# Minibinder variants against a bacterial DUF1579 domain-containing protein

The target is a bacterial DUF1579 domain-containing protein.

Target sequence: MTDREREFTEQMRNVVLIGNFTIEGRERRDGLPERYEITEVSKLEGDRWRFNARVKYGNVDVTLPVVVPMVWAGDTPMISITDFAIPGLGDEFGARVVFYDNRYAGTWDHGEYGGMMYGTIEPLAGQ

Starting binder sequence: SKFKGDFDVHSKEQFVKFLTLLLDDKDANVNPFTLMLLMPVAAQNLPEEDAPEIGEKFGDKIKEHLEDEENQ

Predicted structure:
């Protein structure tokens, strides 16, 4: 692993992403709340990275090993999912999410829908 | 009362139930990006016979968020 990859791995250990997402066309442009707990990120083969993420919404509380491609703009990592399709699940998905200076920001898309997502990266309690 | 994440996401049947519960919850403000992050795991564990219904529910969830603006 390179130094920038090692730094990102350390930055993302036992953190929480707290922020908002938007859906274009929705009345409230200030977004809807989102929260993701990340226990660990790991580099896999190629440009693939695994995020061990806990997702809590309404009646759902699930921890998932989420595998996504990442690219680098200099020392700045970015999730870069382009035109991802799952057979039987309709339109393609995309996301471009930058991580820098304890913030995340990006875009998401699914078919003709899309929006923004953004927030801060904070330590989980008990760090 | 709360859903505590007892689902085994590697179980095809439990994963379908998880997605159905998440997508049908009208009170959940679920970022479509979050649902998209679940899709690689879904493709690995989602039976072909269930995929059309799950895909339809996913689209309906997006439309619900858009329609909330018009109904408020």

All structures and outcomes described here are computed predictions, and none has been tested experimentally.

## Trial 1: Val30→Ile, Leu38→Ile and Pro52→Lys

For the binder carrying these edits, predicted association with the target is favored over the starting design. The start has no reliable placement on the target, whereas the variant sets Ile30 against target Tyr57 and Lys52 against target Pro87, with Ile38 grazing target Leu64. Isoleucine offers the tyrosine ring more nonpolar surface than valine, and removing a proline may steady helix 3, but the contributions cannot be separated. This variant becomes the parent, on which further edits are made.

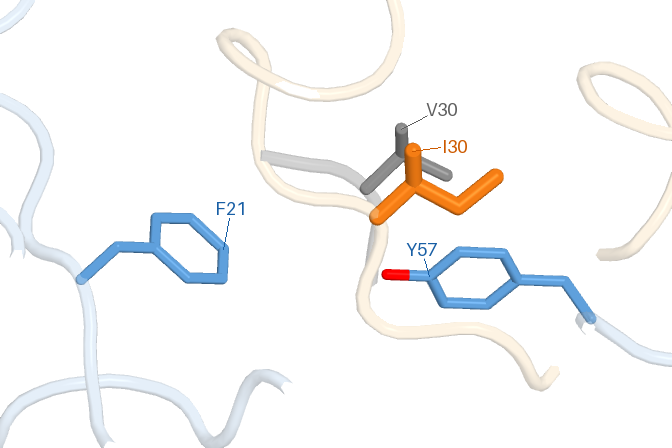
Binder Val30→Ile near target Phe21 and Tyr57, with the old side chain gray, the new one orange and target residues blue. The close-ups each come from a single predicted structure, whose polar contacts are dashed; the text counts only contacts that most of the models share.

## Trial 2: Lys2→Asp and Glu70→Thr

The binder is altered by Lys2→Asp and Glu70→Thr, and its modelled grip stays as it was. Binder residue 2 rests on target Asn59 with either charge, while residue 70 trades target Arg26 for Ile23 and Tyr113. Neither edit is kept.

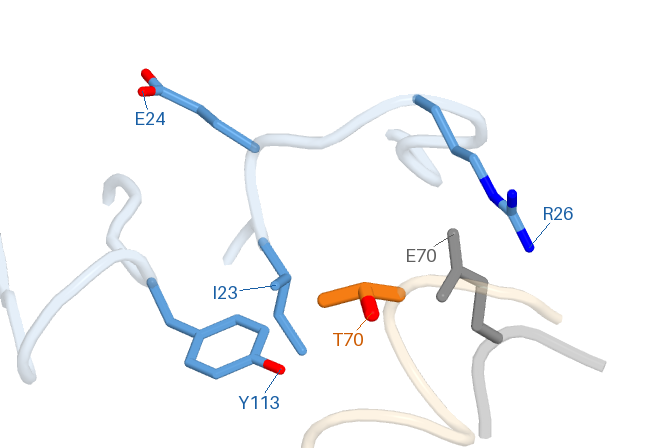
Binder Glu70→Thr beside target Ile23, Glu24, Arg26 and Tyr113.

## Trial 3: Phe3→Tyr and Phe18→Ser

This variant shows poorer predicted binding and can no longer be placed reliably. In the parent, Phe3 hydrogen-bonds through its backbone to target Asn59 and Asp61, and Phe18 covers target Val55, Val60, Val62 and Leu64. A small, polar serine probably leaves that hydrophobic patch uncovered, although the tyrosine may also contribute. The parent is retained.

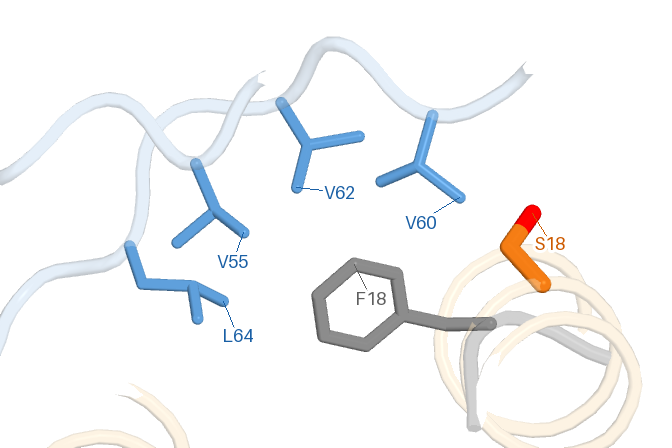
Binder Phe18→Ser, overlaid on the parent's pose, with target Val55, Val60, Val62 and Leu64.

## Trial 4: Asn31→Tyr and Lys63→Ile

With these edits, computed association is on par with the parent. Binder Asn31 hydrogen-bonds to target Glu34 and Tyr36, whereas Tyr31 finds no lasting partner. Binder Ile63 lies more fully against target Tyr113 than the lysine does, so a gain may offset a loss. Both edits are dropped.

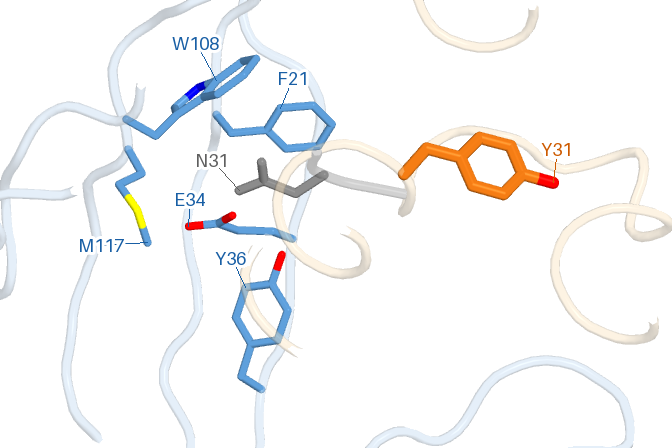
Binder Asn31→Tyr among target Phe21, Glu34, Tyr36, Trp108 and Met117.

## Trial 5: Val41→Tyr and Glu70→Trp

The binder receives Val41→Tyr and Glu70→Trp. Its predicted grip is thereby loosened, and its position on the target becomes uncertain. In the parent, Val41 meets target Val66 and Glu70 meets target Arg26. One or both aromatic rings may be too bulky for these sites, but there are no dependable new contacts to confirm this. The parent stands.

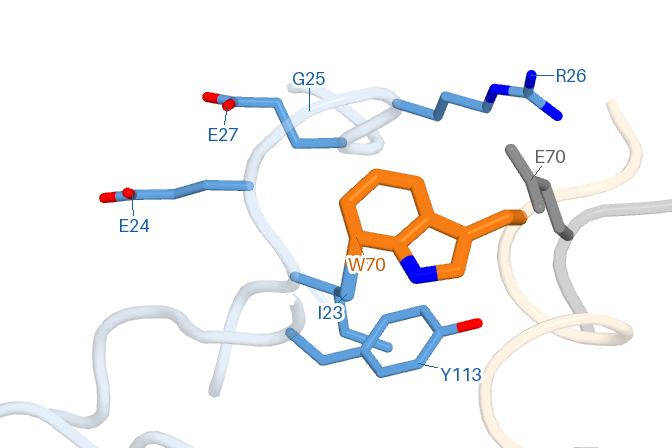
Binder Glu70→Trp near target Ile23 through Glu27 and Tyr113.

## Trial 6: Leu37→Ile and Gln44→Arg

The variant shows essentially unchanged binding in the prediction. Binder Ile37 keeps the contact with target Val66 and adds Phe93. Binder Arg44 still touches target Val67, but lacks the glutamine's hydrogen bond to that backbone and brings a positive charge near target Arg48. Added packing and less suitable polar chemistry may cancel, and neither edit is carried forward.

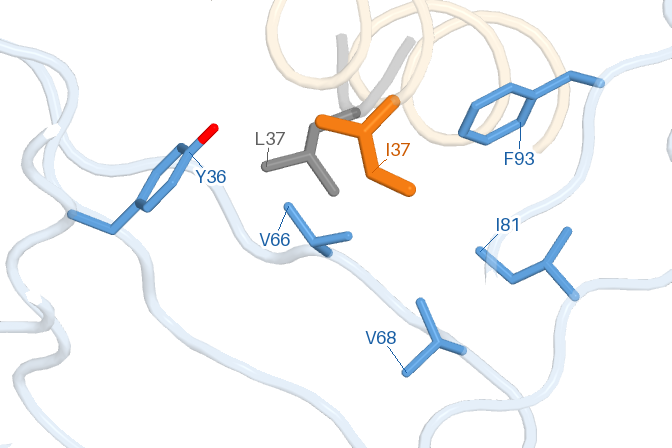
Binder Leu37→Ile with target Tyr36, Val66, Val68, Ile81 and Phe93.

## Trial 7: Ala28→Val, Gln44→His and Ile62→Leu

For the binder carrying these edits, association is expected to match the parent. Binder Val28 and Leu62 turn glancing contacts with target Tyr57 and Leu89, respectively, into fuller packing. Binder His44, however, gives up the glutamine's hold on target Val67, perhaps offsetting those gains. The parent is unchanged.

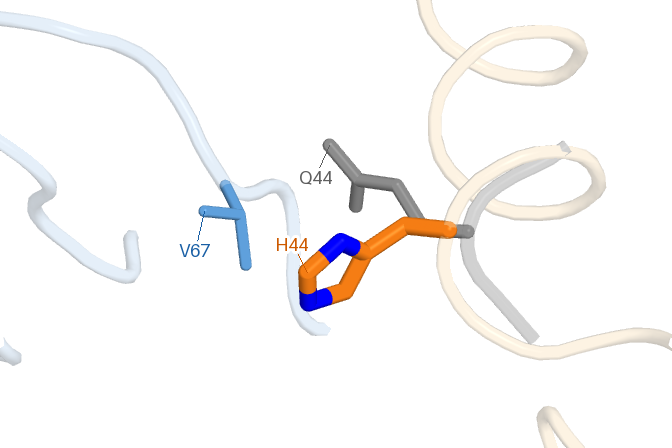
Binder Gln44→His beside target Val67.

## Trial 8: Ala43→Thr and Glu56→Leu

Altering the binder by Ala43→Thr and Glu56→Leu leaves its computed grip about the same. Binder Thr43 leans on target Phe84 and Pro87, where alanine only brushes Phe84. Binder residue 56 stays against target Gly88 but loses their backbone hydrogen bond. The exchange brings no apparent benefit and is not kept.

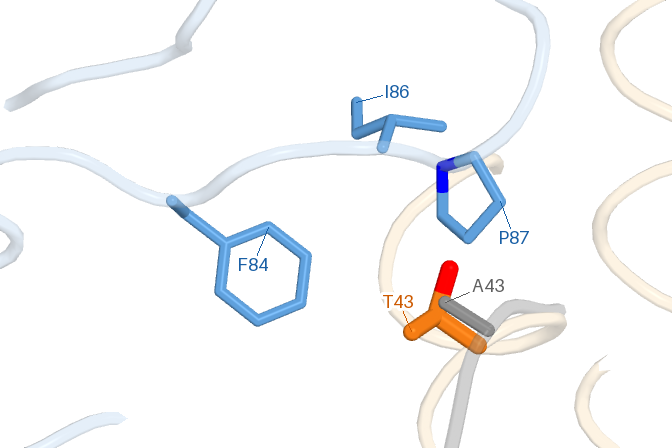
Binder Ala43→Thr near target Phe84, Ile86 and Pro87.

## Trial 9: Lys4→Thr and Pro40→Met

This variant shows far better predicted binding. Binder Met40 retains the proline's contacts with target Phe84 and Phe93 and also reaches Ile81. Binder Thr4 settles against target Asp61, which the lysine only skims. A flexible hydrophobic side chain plausibly fits the nonpolar cluster, removing proline may regularize helix 2, and threonine suits an extended backbone beside a target strand. Neither edit is tested alone, and both enter the new parent.

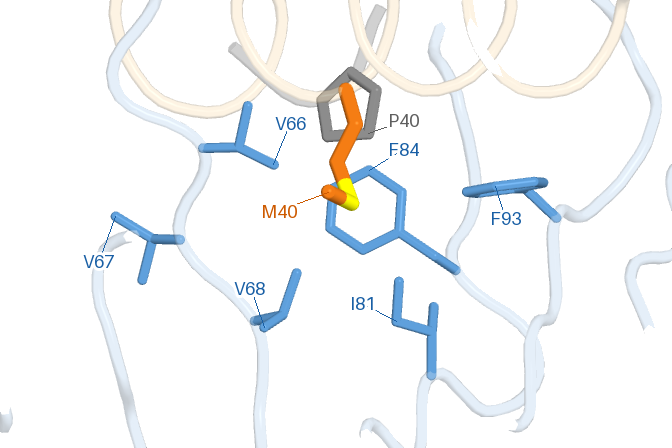
Binder Pro40→Met with target Val66, Val67, Val68, Ile81, Phe84 and Phe93.

## Trial 10: Asn29→Gly and Asn31→Ser

With these loop edits, modelled association is level with the parent. Binder residue 29 remains at the fringe of target Tyr57. Binder Ser31 preserves the contact with target Phe21 and the hydrogen bond to Tyr36, but not the bond to Glu34, which suggests that the latter is dispensable. The edits are set aside.

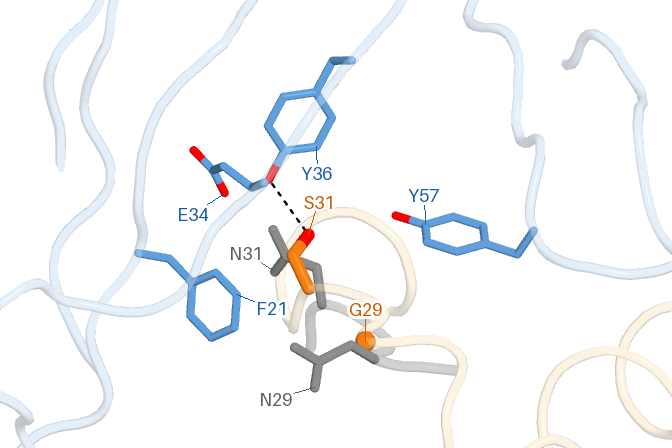
Binder Asn29→Gly and Asn31→Ser near target Phe21, Glu34, Tyr36 and Tyr57.

## Trial 11: Phe3→Leu and Glu70→Lys

The binder is altered by Phe3→Leu and Glu70→Lys, and its grip is predicted to tighten. Binder Leu3 maintains backbone hydrogen bonds with target Asn59 and Asp61 and adds packing against Val62. Binder Glu70 only grazes target Arg29, whereas Lys70 lies along target Ile23, Gly25 and Arg26. Because lysine and arginine are both positive, any benefit there probably comes from the lysine's long aliphatic stem. The pair is carried forward, with the credit unresolved.

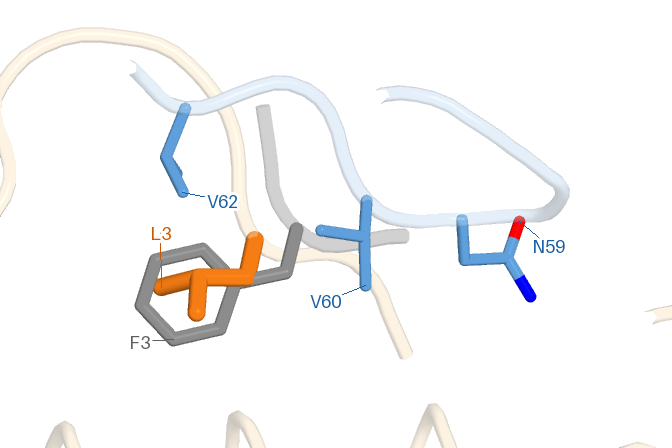
Binder Phe3→Leu beside target Asn59, Val60 and Val62.

## Trial 12: Leu22→Val and Asn31→Arg

The variant shows no clear change in computed binding. The shorter binder Val22 keeps target Val60 but no longer reaches Tyr57. Binder Arg31 replaces hydrogen bonds to target Glu34 and Tyr36 with bonding to the Pro33 backbone. New backbone pairing of binder Gly5 and Phe7 with target Thr63 may compensate for the losses. The parent is retained.

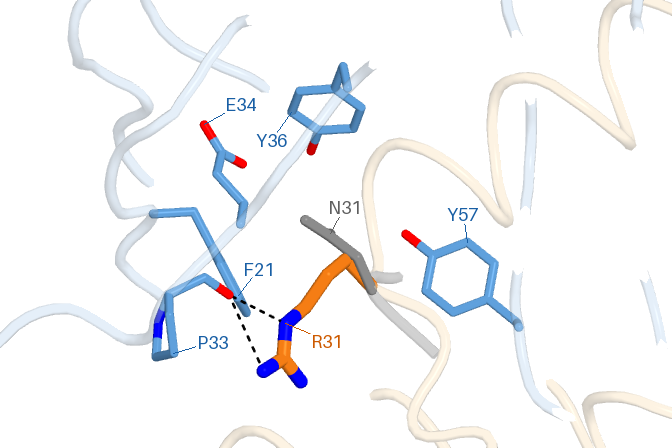
Binder Asn31→Arg among target Phe21, Pro33, Glu34, Tyr36 and Tyr57.

## Trial 13: Asn31→Tyr and Gln72→Glu

For the binder carrying these edits, predicted association is comparable to the parent. In this background binder Tyr31 does engage, covering target Phe21, Glu34, Arg35 and Tyr36 and exchanging the asparagine's hydrogen bonds for bonding to the Arg35 backbone. Binder residue 72 goes from brushing target Arg26 to bonding with it through the binder backbone. These richer contacts do not explain the flat result, and neither edit is kept.

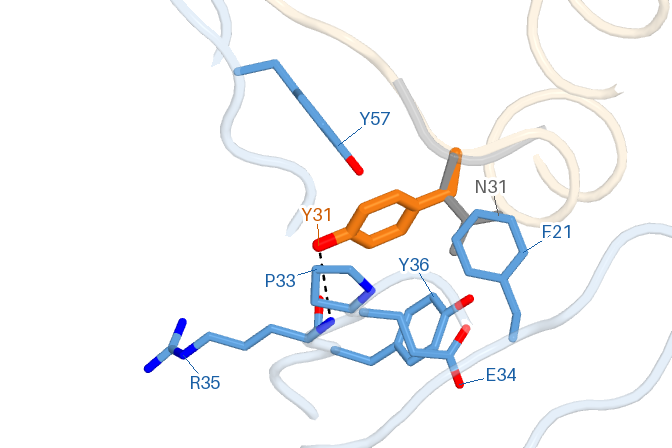
Binder Asn31→Tyr with target Phe21, Glu34, Arg35 and Tyr36.

## Trial 14: Met40→Leu and Val41→Ala

The binder takes on Met40→Leu and Val41→Ala, and its expected grip holds steady. Binder Leu40 keeps target Phe84 but exchanges Ile81 and Phe93 for Val66, while residue 41 shifts from target Val66 to Leu64. This suggests that the large gain in trial 9 does not depend on methionine reaching Ile81. The parent keeps Met40 and Val41.

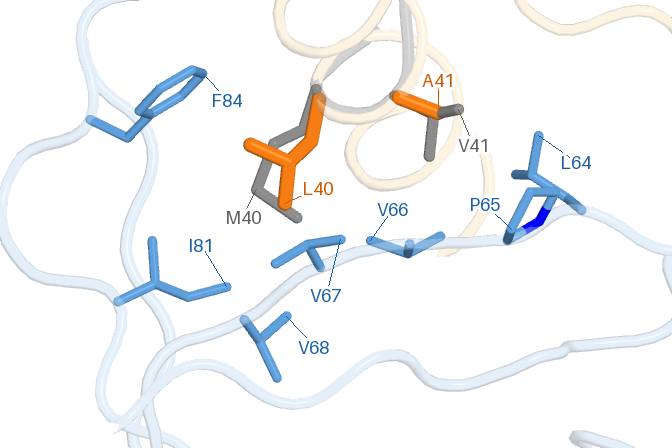
Binder Met40→Leu and Val41→Ala near target Leu64 through Val68, Ile81 and Phe84.

## Trial 15: Ile38→Leu and Gln44→Met

This variant shows much the same modelled binding as the parent. Binder Leu38 meets target Leu64 more fully than isoleucine does. Binder Met44 swaps a hydrogen bond to the target Val67 backbone for nonpolar contact with Val67 and Phe84, apparently an even trade. Both edits are dropped.

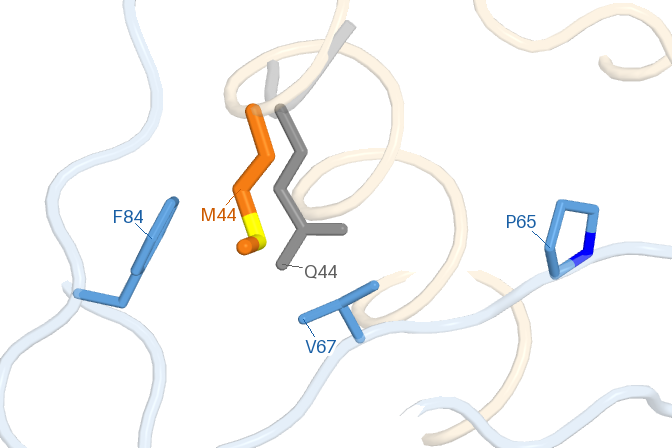
Binder Gln44→Met beside target Pro65, Val67 and Phe84.

## Trial 16: Phe18→Met and Glu69→Leu

With these edits, predicted association is favored over the parent. Binder Met18 still covers target Val60 and Leu64, though no longer Val55 or Val62. Binder Leu69 keeps target Ile23 and gains Phe21, while its backbone stops bonding to target Arg26. Replacing a carboxylate with leucine probably suits that nonpolar surface, but the edits are not isolated. Both are kept.

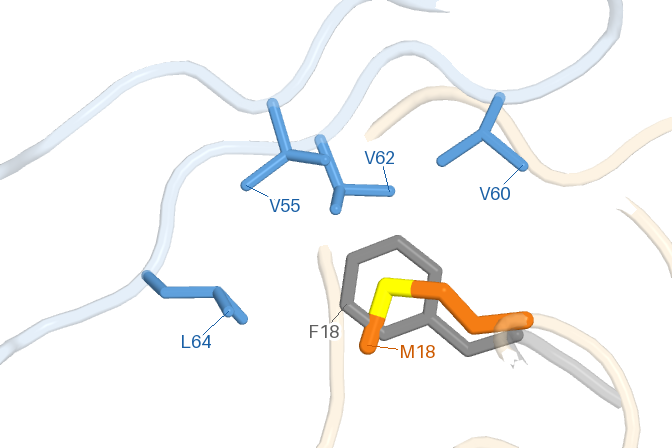
Binder Phe18→Met with target Val55, Val60, Val62 and Leu64.

## The resulting design

The trial 16 variant ranks best overall, with predicted binding far better than the start. It carries Phe3→Leu, Lys4→Thr, Phe18→Met, Val30→Ile, Leu38→Ile, Pro40→Met, Pro52→Lys, Glu69→Leu and Glu70→Lys.

Final binder sequence: SKLTGDFDVHSKEQFVKMLTLLLDDKDANINPFTLMLIMMVAAQNLPEEDAKEIGEKFGDKIKEHLEDLKNQ

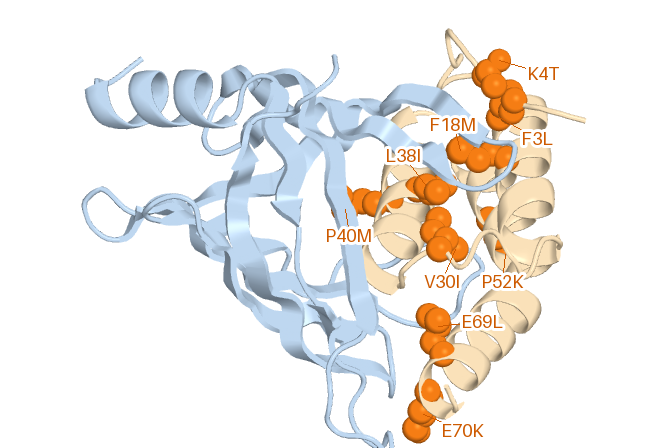
The final complex, with the target pale blue, the binder pale orange and side chains that differ from the start as orange spheres.

## What this target wants from a binder

The predictions favor medium-sized hydrophobic side chains spread over the target's strands. Binder positions 18 and 38 cover the patch around target Leu64, position 30 meets target Tyr57, and position 69 meets target Phe21 and Ile23. Methionine or leucine at position 40 sits against target Phe84. The unedited binder Pro32, Phe33 and Met36 extend this nonpolar face.

At the edges, the favored design pairs the backbone of Leu3 and Gly5 with the target around Asp61, places threonine between them, and lays Lys52 and Lys70 along target loops. Binder positions 31 and 44 supply hydrogen bonds but tolerate varied side chains, and extra contacts alone often bring no predicted gain.

The predictions argue against prolines at binder positions 40 and 52, a small polar residue at 18, and bulky aromatics at 41 and 70 together. Each of these preferences is inferred from edits made in combination.